Researcher: The target is a heavy-metal-associated domain-containing protein from Nocardioides, possibly just one domain of it: MCTSCNCSTAGTQTIDISTPEAAQTWSEEFTLTGVTCGGCAGNVTDAVTNVEGVDRAEVDVARSTLTVHAPSAVPREAIAAAVSAAGYGMG

The starting binder is a nanobody, numbered sequentially along its chain: QVQLVESGGGLVQAGGSLRLSCAASGFPSDDRNDRWYRQAPGKEREWVAAIEVRSGNTYYADSVKGRFTISRDNAKNTVYLQMNSLKPEDTAVYYCNVLERLSPYEAAKYWGQGTQVTVSA

Where does it sit?

Modeller: On the target's helix from G38 to N50, the following loop, and the strand from D55 to V59. The binder's CDR3 pairs backbones with that strand. Nothing here is made or measured; structures and binding effects alike are predictions.

Researcher: The first trial is R35Q with L99V. In CDR1, R35 hydrogen-bonds to target N50; in CDR3, L99 grazes target T49 and N50. Is predicted binding up, down or flat?

Modeller: Flat. Neither new residue keeps a steady contact, so those interactions seem dispensable. The start remains the running best.

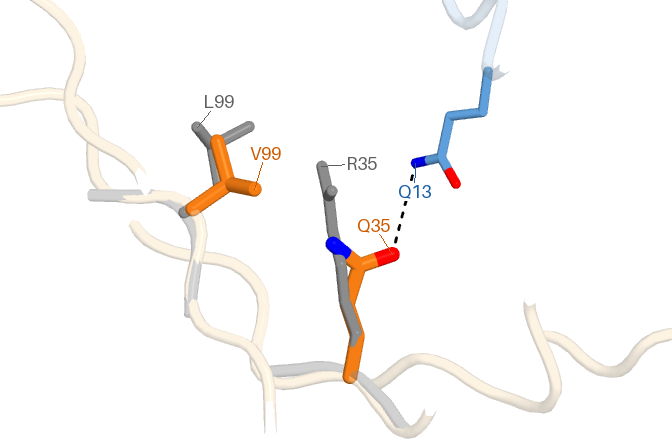
R35Q and L99V near target Q13, with old side chains gray, new ones orange and target residues blue. In every panel, a dashed line is a polar contact in that particular model; a bond that most other predictions lack is treated as absent in the text.

Researcher: Next come L99G, R101S and E106R. Besides L99's light touch, R101 hydrogen-bonds to target G42 and T45 and salt-bridges D46. E106 lies against target R56 and E58, salt-bridging the arginine. How well should this bind?

Modeller: Probably far less well. No reliable pose emerges. Removing both of CDR3's salt bridges is a plausible cause.

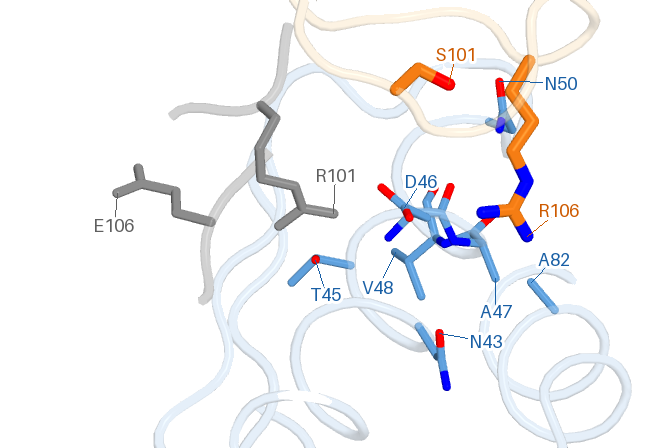
E106R and R101S with target T45, D46 and N50.

Researcher: P104 brushes target G38, A41 and G42. Y105 rests on target G38, A41 and V61 and pairs backbones with V59. With P104E and Y105T, where would binding move?

Modeller: Probably nowhere, so neither is kept. T105 retains the A41 contact and the pairing, while E104 meets G38 and makes a backbone bond to G42, perhaps offsetting the lost ring.

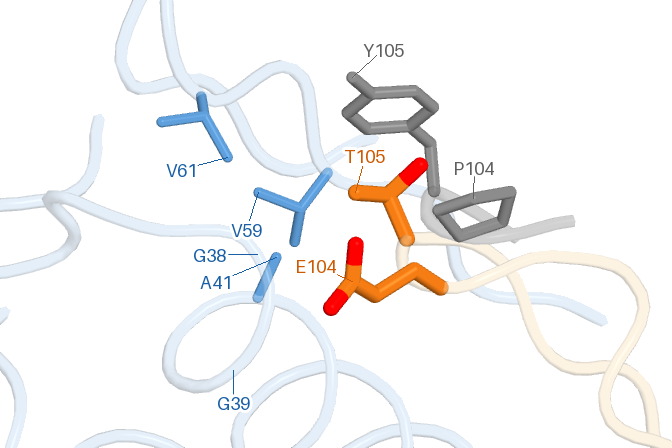
Y105T and P104E with target G38, A41, V59 and V61.

Researcher: Take L99M, Y105F and A107K. L99 and Y105 sit as before, and A107 only pairs backbones with target A57. Up, down or flat?

Modeller: Up, by prediction, making this the running best. K107 keeps the pairing, lies along target T45, D46 and T49, and salt-bridges D46. M99 and F105 repeat their predecessors' contacts, and binder R35 loses its hydrogen bond. Lysine's reach and charge suit this acidic spot, though its share of the gain isn't isolated.

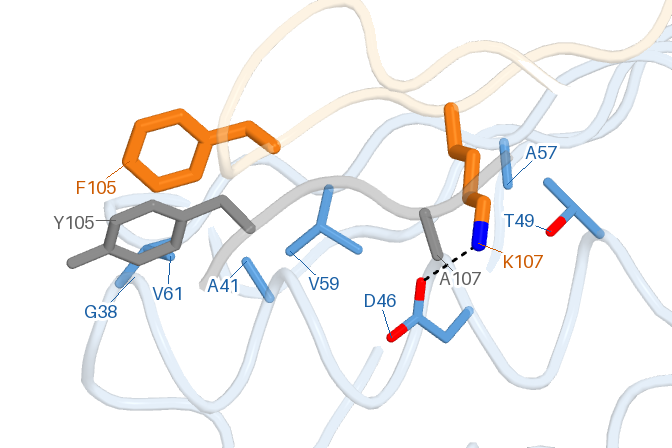
Y105F and A107K with target A41, D46, T49 and V61.

Researcher: Now R101T, F105K and K109F. R101 and F105 hold the target helix, while K109 hydrogen-bonds to target T49's backbone and pairs with D55. How should this fare?

Modeller: Probably much worse, with no dependable pose. Two well-placed positive charges vanish, and a new one lands on a nonpolar patch; any of these could matter.

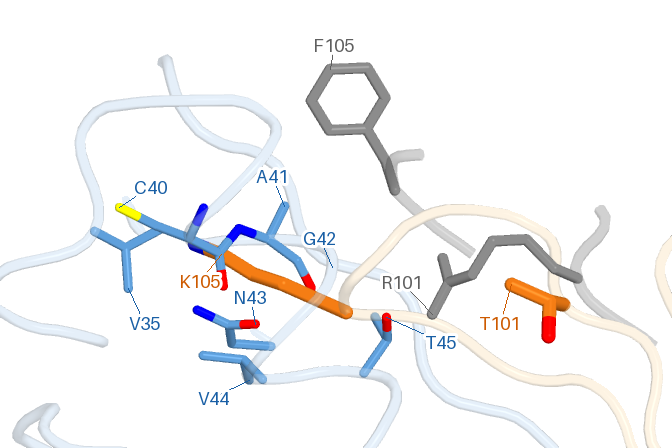
F105K and R101T with target A41, G42 and T45.

Researcher: Suppose the running best acquires K107D, A108G and K109T. K107 bridges to target D46, A108 rests on target R56, and K109 reaches target T49. Which direction?

Modeller: Sharply downward, most likely; the pose becomes uncertain. Aspartate could repel D46, glycine loosens the backbone, and threonine lacks lysine's reach.

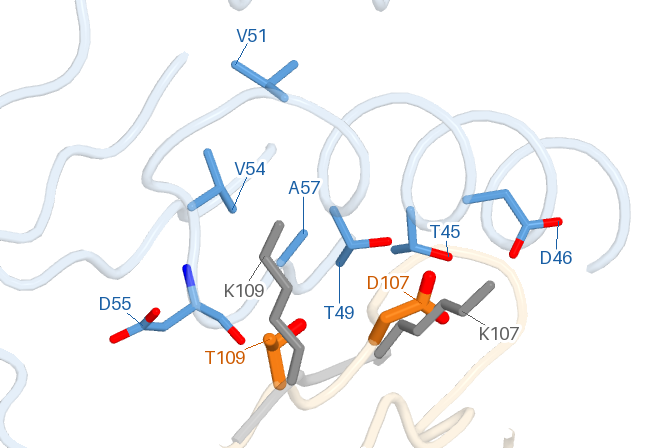
K107D and K109T with target D46, T49 and D55.

Researcher: E106D and K107R change the residues salt-bridging target R56 and D46. Up, down or flat?

Modeller: Far down, in the prediction, without a trustworthy pose. Both charges are preserved, so side-chain length and shape apparently count at one position or both.

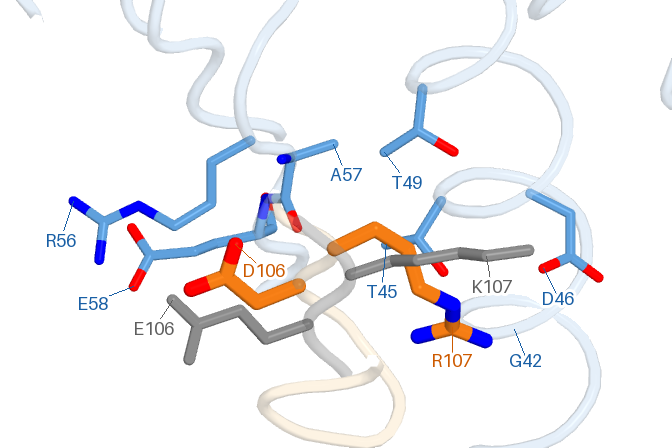
K107R and E106D with target D46, R56 and E58.

Researcher: What about R101I, F105G and A108G, where the old side chains meet target D46, A41 and R56 respectively?

Modeller: Binding is probably much weaker, and no pose is convincing. Isoleucine cannot replace arginine's polar bonds, and two glycines may leave the pairing segment too flexible.

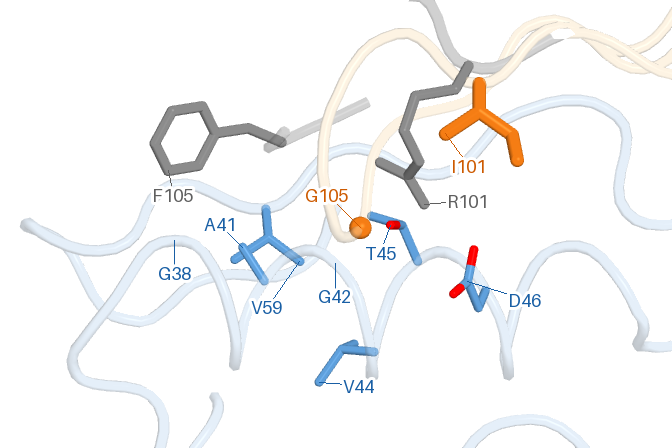
F105G and R101I with target G38, A41, T45 and D46.

Researcher: P104 now makes a backbone bond to target G42, and A108 touches target R56. Where would P104H and A108H take binding?

Modeller: Steeply downward, most likely, with no clear placement. Position 104 accepted glutamate earlier, so crowding at 108 is my tentative reading.

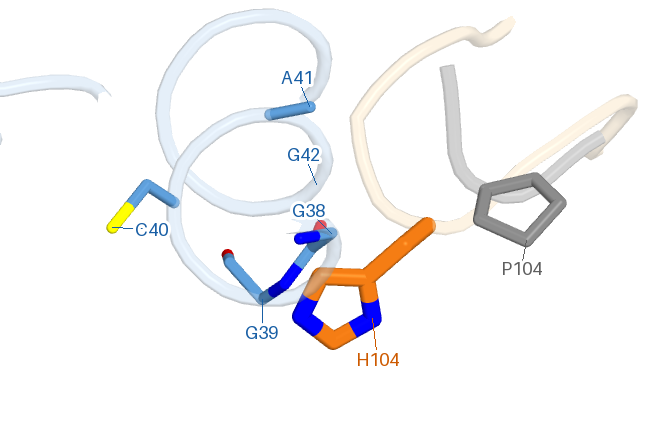
P104H with target G38, A41 and G42.

Researcher: Consider F105Y and K109Y. F105 covers target G38, A41 and V61, and K109 bonds to target T49. Up, down or flat?

Modeller: Predicted far down, with the pose unresolved. The start accommodates Y105, so suspicion falls on 109, where tyrosine probably cannot mimic lysine's bond at the helix end.

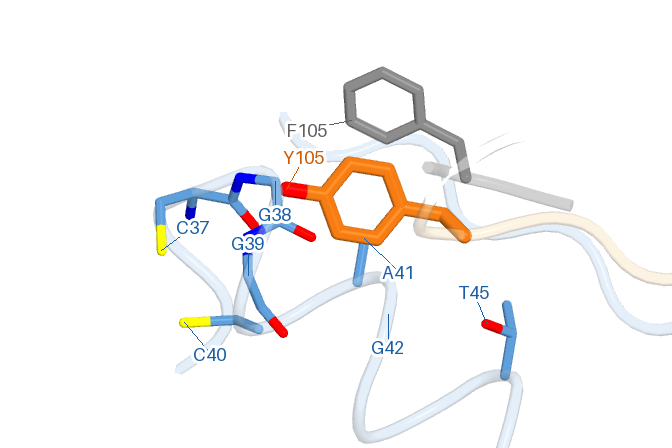
F105Y with target G38, A41 and G42.

Researcher: How should binding look after F105M and A108P? F105 fills that same patch, and A108 lies against target R56.

Modeller: Probably far poorer, with no credible pose. Proline restricts the backbone between two residues that pair with the target strand, which could disrupt both.

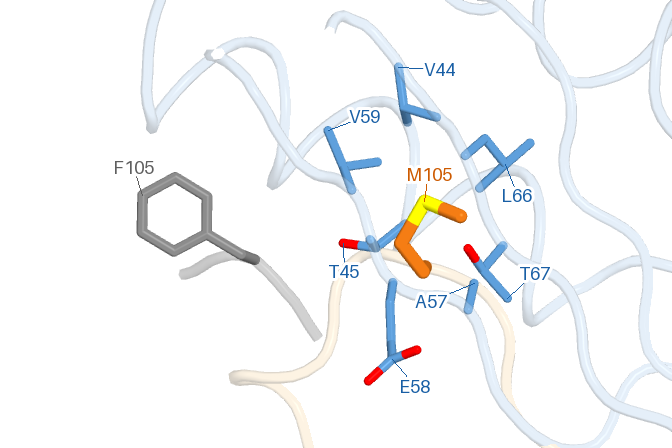
F105M with target T45, A57 and V59.

Researcher: Imagine R101Y, F105I and E106L, replacing the partners of target D46, V61 and R56. Which way?

Modeller: Strongly downward, most likely. The binder finds no reliable position, perhaps because uncharged residues replace two salt bridges.

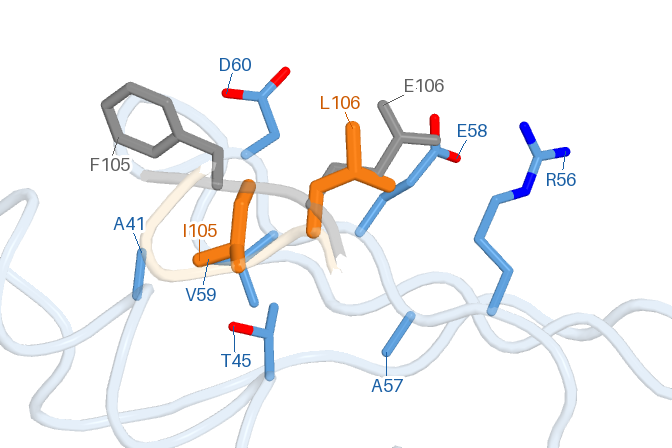
F105I and E106L with target A41, R56 and E58.

Researcher: Then F105Y, E106R and K109W, at residues touching target A41, R56 and T49 respectively. Up, down or flat?

Modeller: Far down, as modelled, and the pose is doubtful. Arginine at 106 would face target R56's like charge, and tryptophan may fit the helix end poorly.

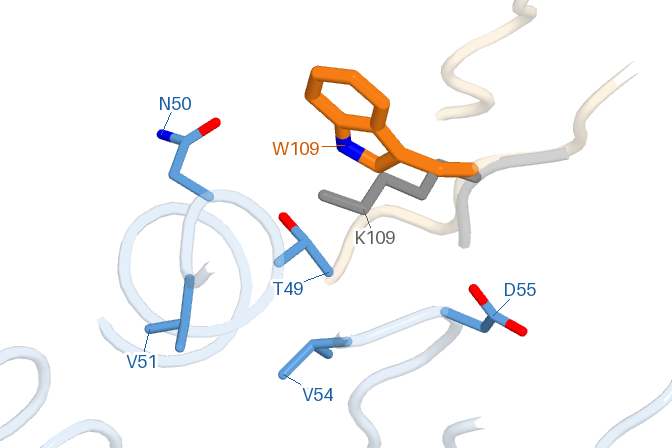
K109W with target T49, V51 and D55.

Researcher: D34H and Y59D alter the binder's CDR1 and CDR2, where neither old residue steadily touches the target. How well should this bind?

Modeller: Probably better, and it becomes the running best. Neither new residue makes steady contact either, so the contacts don't explain the gain.

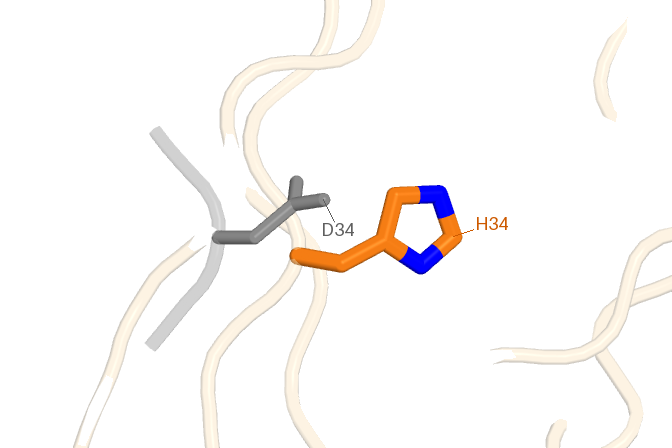
D34H, with no target residue close enough to draw.

Researcher: M99 now rests on target T49, and K109 bonds to the backbone of target T49 and V51. Where would M99S and K109L move binding?

Modeller: Far downward, most likely, with no secure pose. Leucine's side chain cannot donate hydrogen bonds to those carbonyls. Valine was tolerated at 99, so I suspect 109 more.

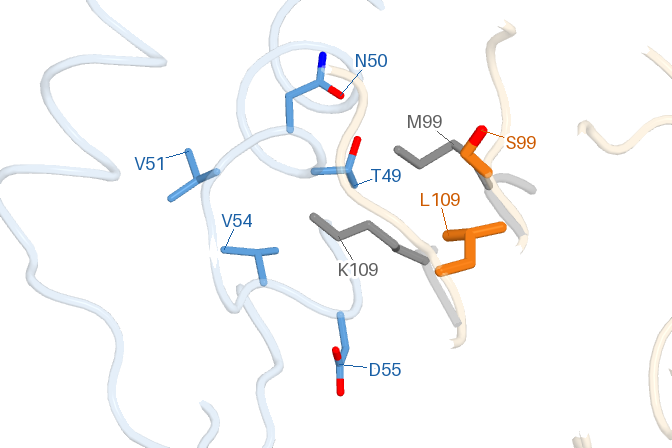
K109L and M99S with target T49, N50 and V51.

Researcher: Take K107A and A108R. K107 spans target T45, D46 and T49, and A108 meets target R56. Up, down or flat?

Modeller: Predicted far down, lacking a dependable pose. The start manages with A107, so losing its salt bridge seems insufficient; R108 may crowd and repel R56.

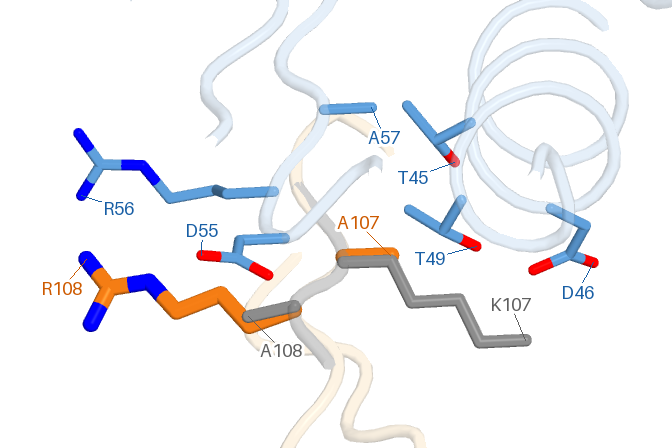
K107A and A108R with target D46, T49 and R56.

Researcher: Next are R101L, L102I and K107M. R101 and K107 both salt-bridge target D46, while L102 skims target R56. How should this fare?

Modeller: Probably much worse, though a pose survives. L101 loses steady contact, and I102 still skims R56. M107 keeps its packing and pairing and adds a backbone-mediated bond with T49, while binder M99 gains target N50. D46 loses both salt bridges, the likeliest cost.

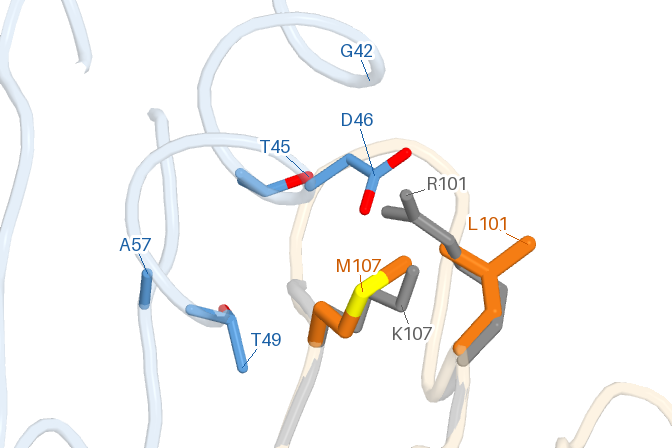
K107M and R101L with target G42, T45, D46 and T49.

Researcher: And with L102V and K107V, giving up the leucine beside target R56 and the lysine on target D46, which direction?

Modeller: Downward, most likely, though less steeply. V102 still grazes R56. V107 touches target T45 and T49, bonds to T49 and pairs with A57, but loses D46. Binder K109 gains a bond to target V54. Keeping R101 may soften the fall.

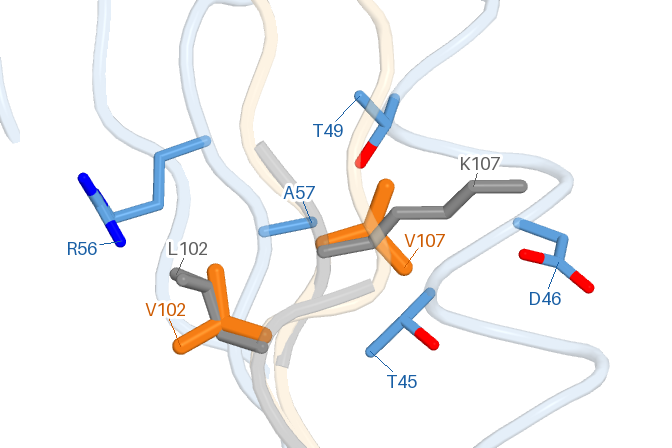
K107V and L102V with target T45, D46, T49 and R56.

Researcher: P28T and R54I change binder residues in CDR1 and CDR2 that have no steady target contact. Up, down or flat?

Modeller: Up, by prediction, and both are kept. Neither new residue touches the target steadily. Binder M99 gains packing on target N50, but the contacts don't show why.

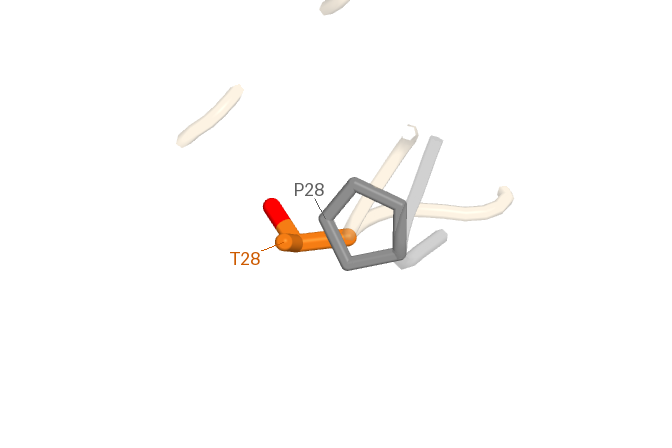
P28T, with no target residue close enough to draw.

Researcher: Which design is best overall?

Modeller: That one, carrying P28T, D34H, R54I, Y59D, L99M, Y105F and A107K. It is predicted to bind far better than the start, with moderate confidence in its interface: QVQLVESGGGLVQAGGSLRLSCAASGFTSDDRNHRWYRQAPGKEREWVAAIEVISGNTDYADSVKGRFTISRDNAKNTVYLQMNSLKPEDTAVYYCNVMERLSPFEKAKYWGQGTQVTVSA

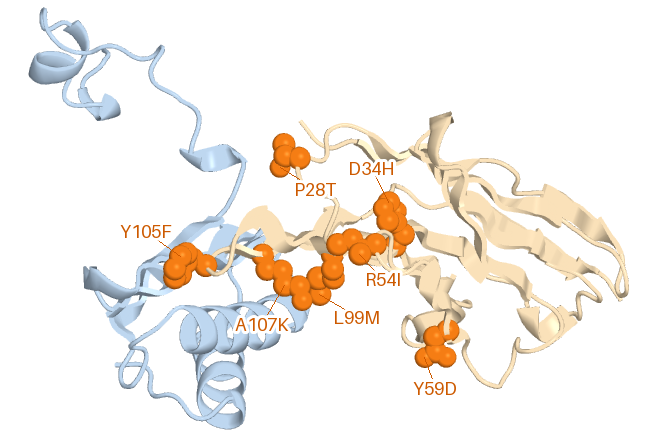
The final complex, with target pale blue, binder pale orange and changed side chains as orange spheres.

Researcher: What does this target want from a binder?

Modeller: The predictions favor a CDR3 whose positions 105, 107 and 109 pair backbones with target V59, A57 and D55. They favor R101 and K107 around target D46, E106 against target R56, and K109 bonding to the backbone at the helix end. Phenylalanine at 105 suits the nonpolar patch at target G38, A41 and V61, though tyrosine and threonine also appear in comparable early designs. Position 108 seems to want a small alanine, and M99 adds packing on target T49 and N50.

They disfavor removing or reversing those charges, replacing K109, and putting glycine, proline or bulk at 108; even charge-preserving swaps at 106 and 107 fare badly together. Every trial combines mutations, so these individual preferences remain inferences.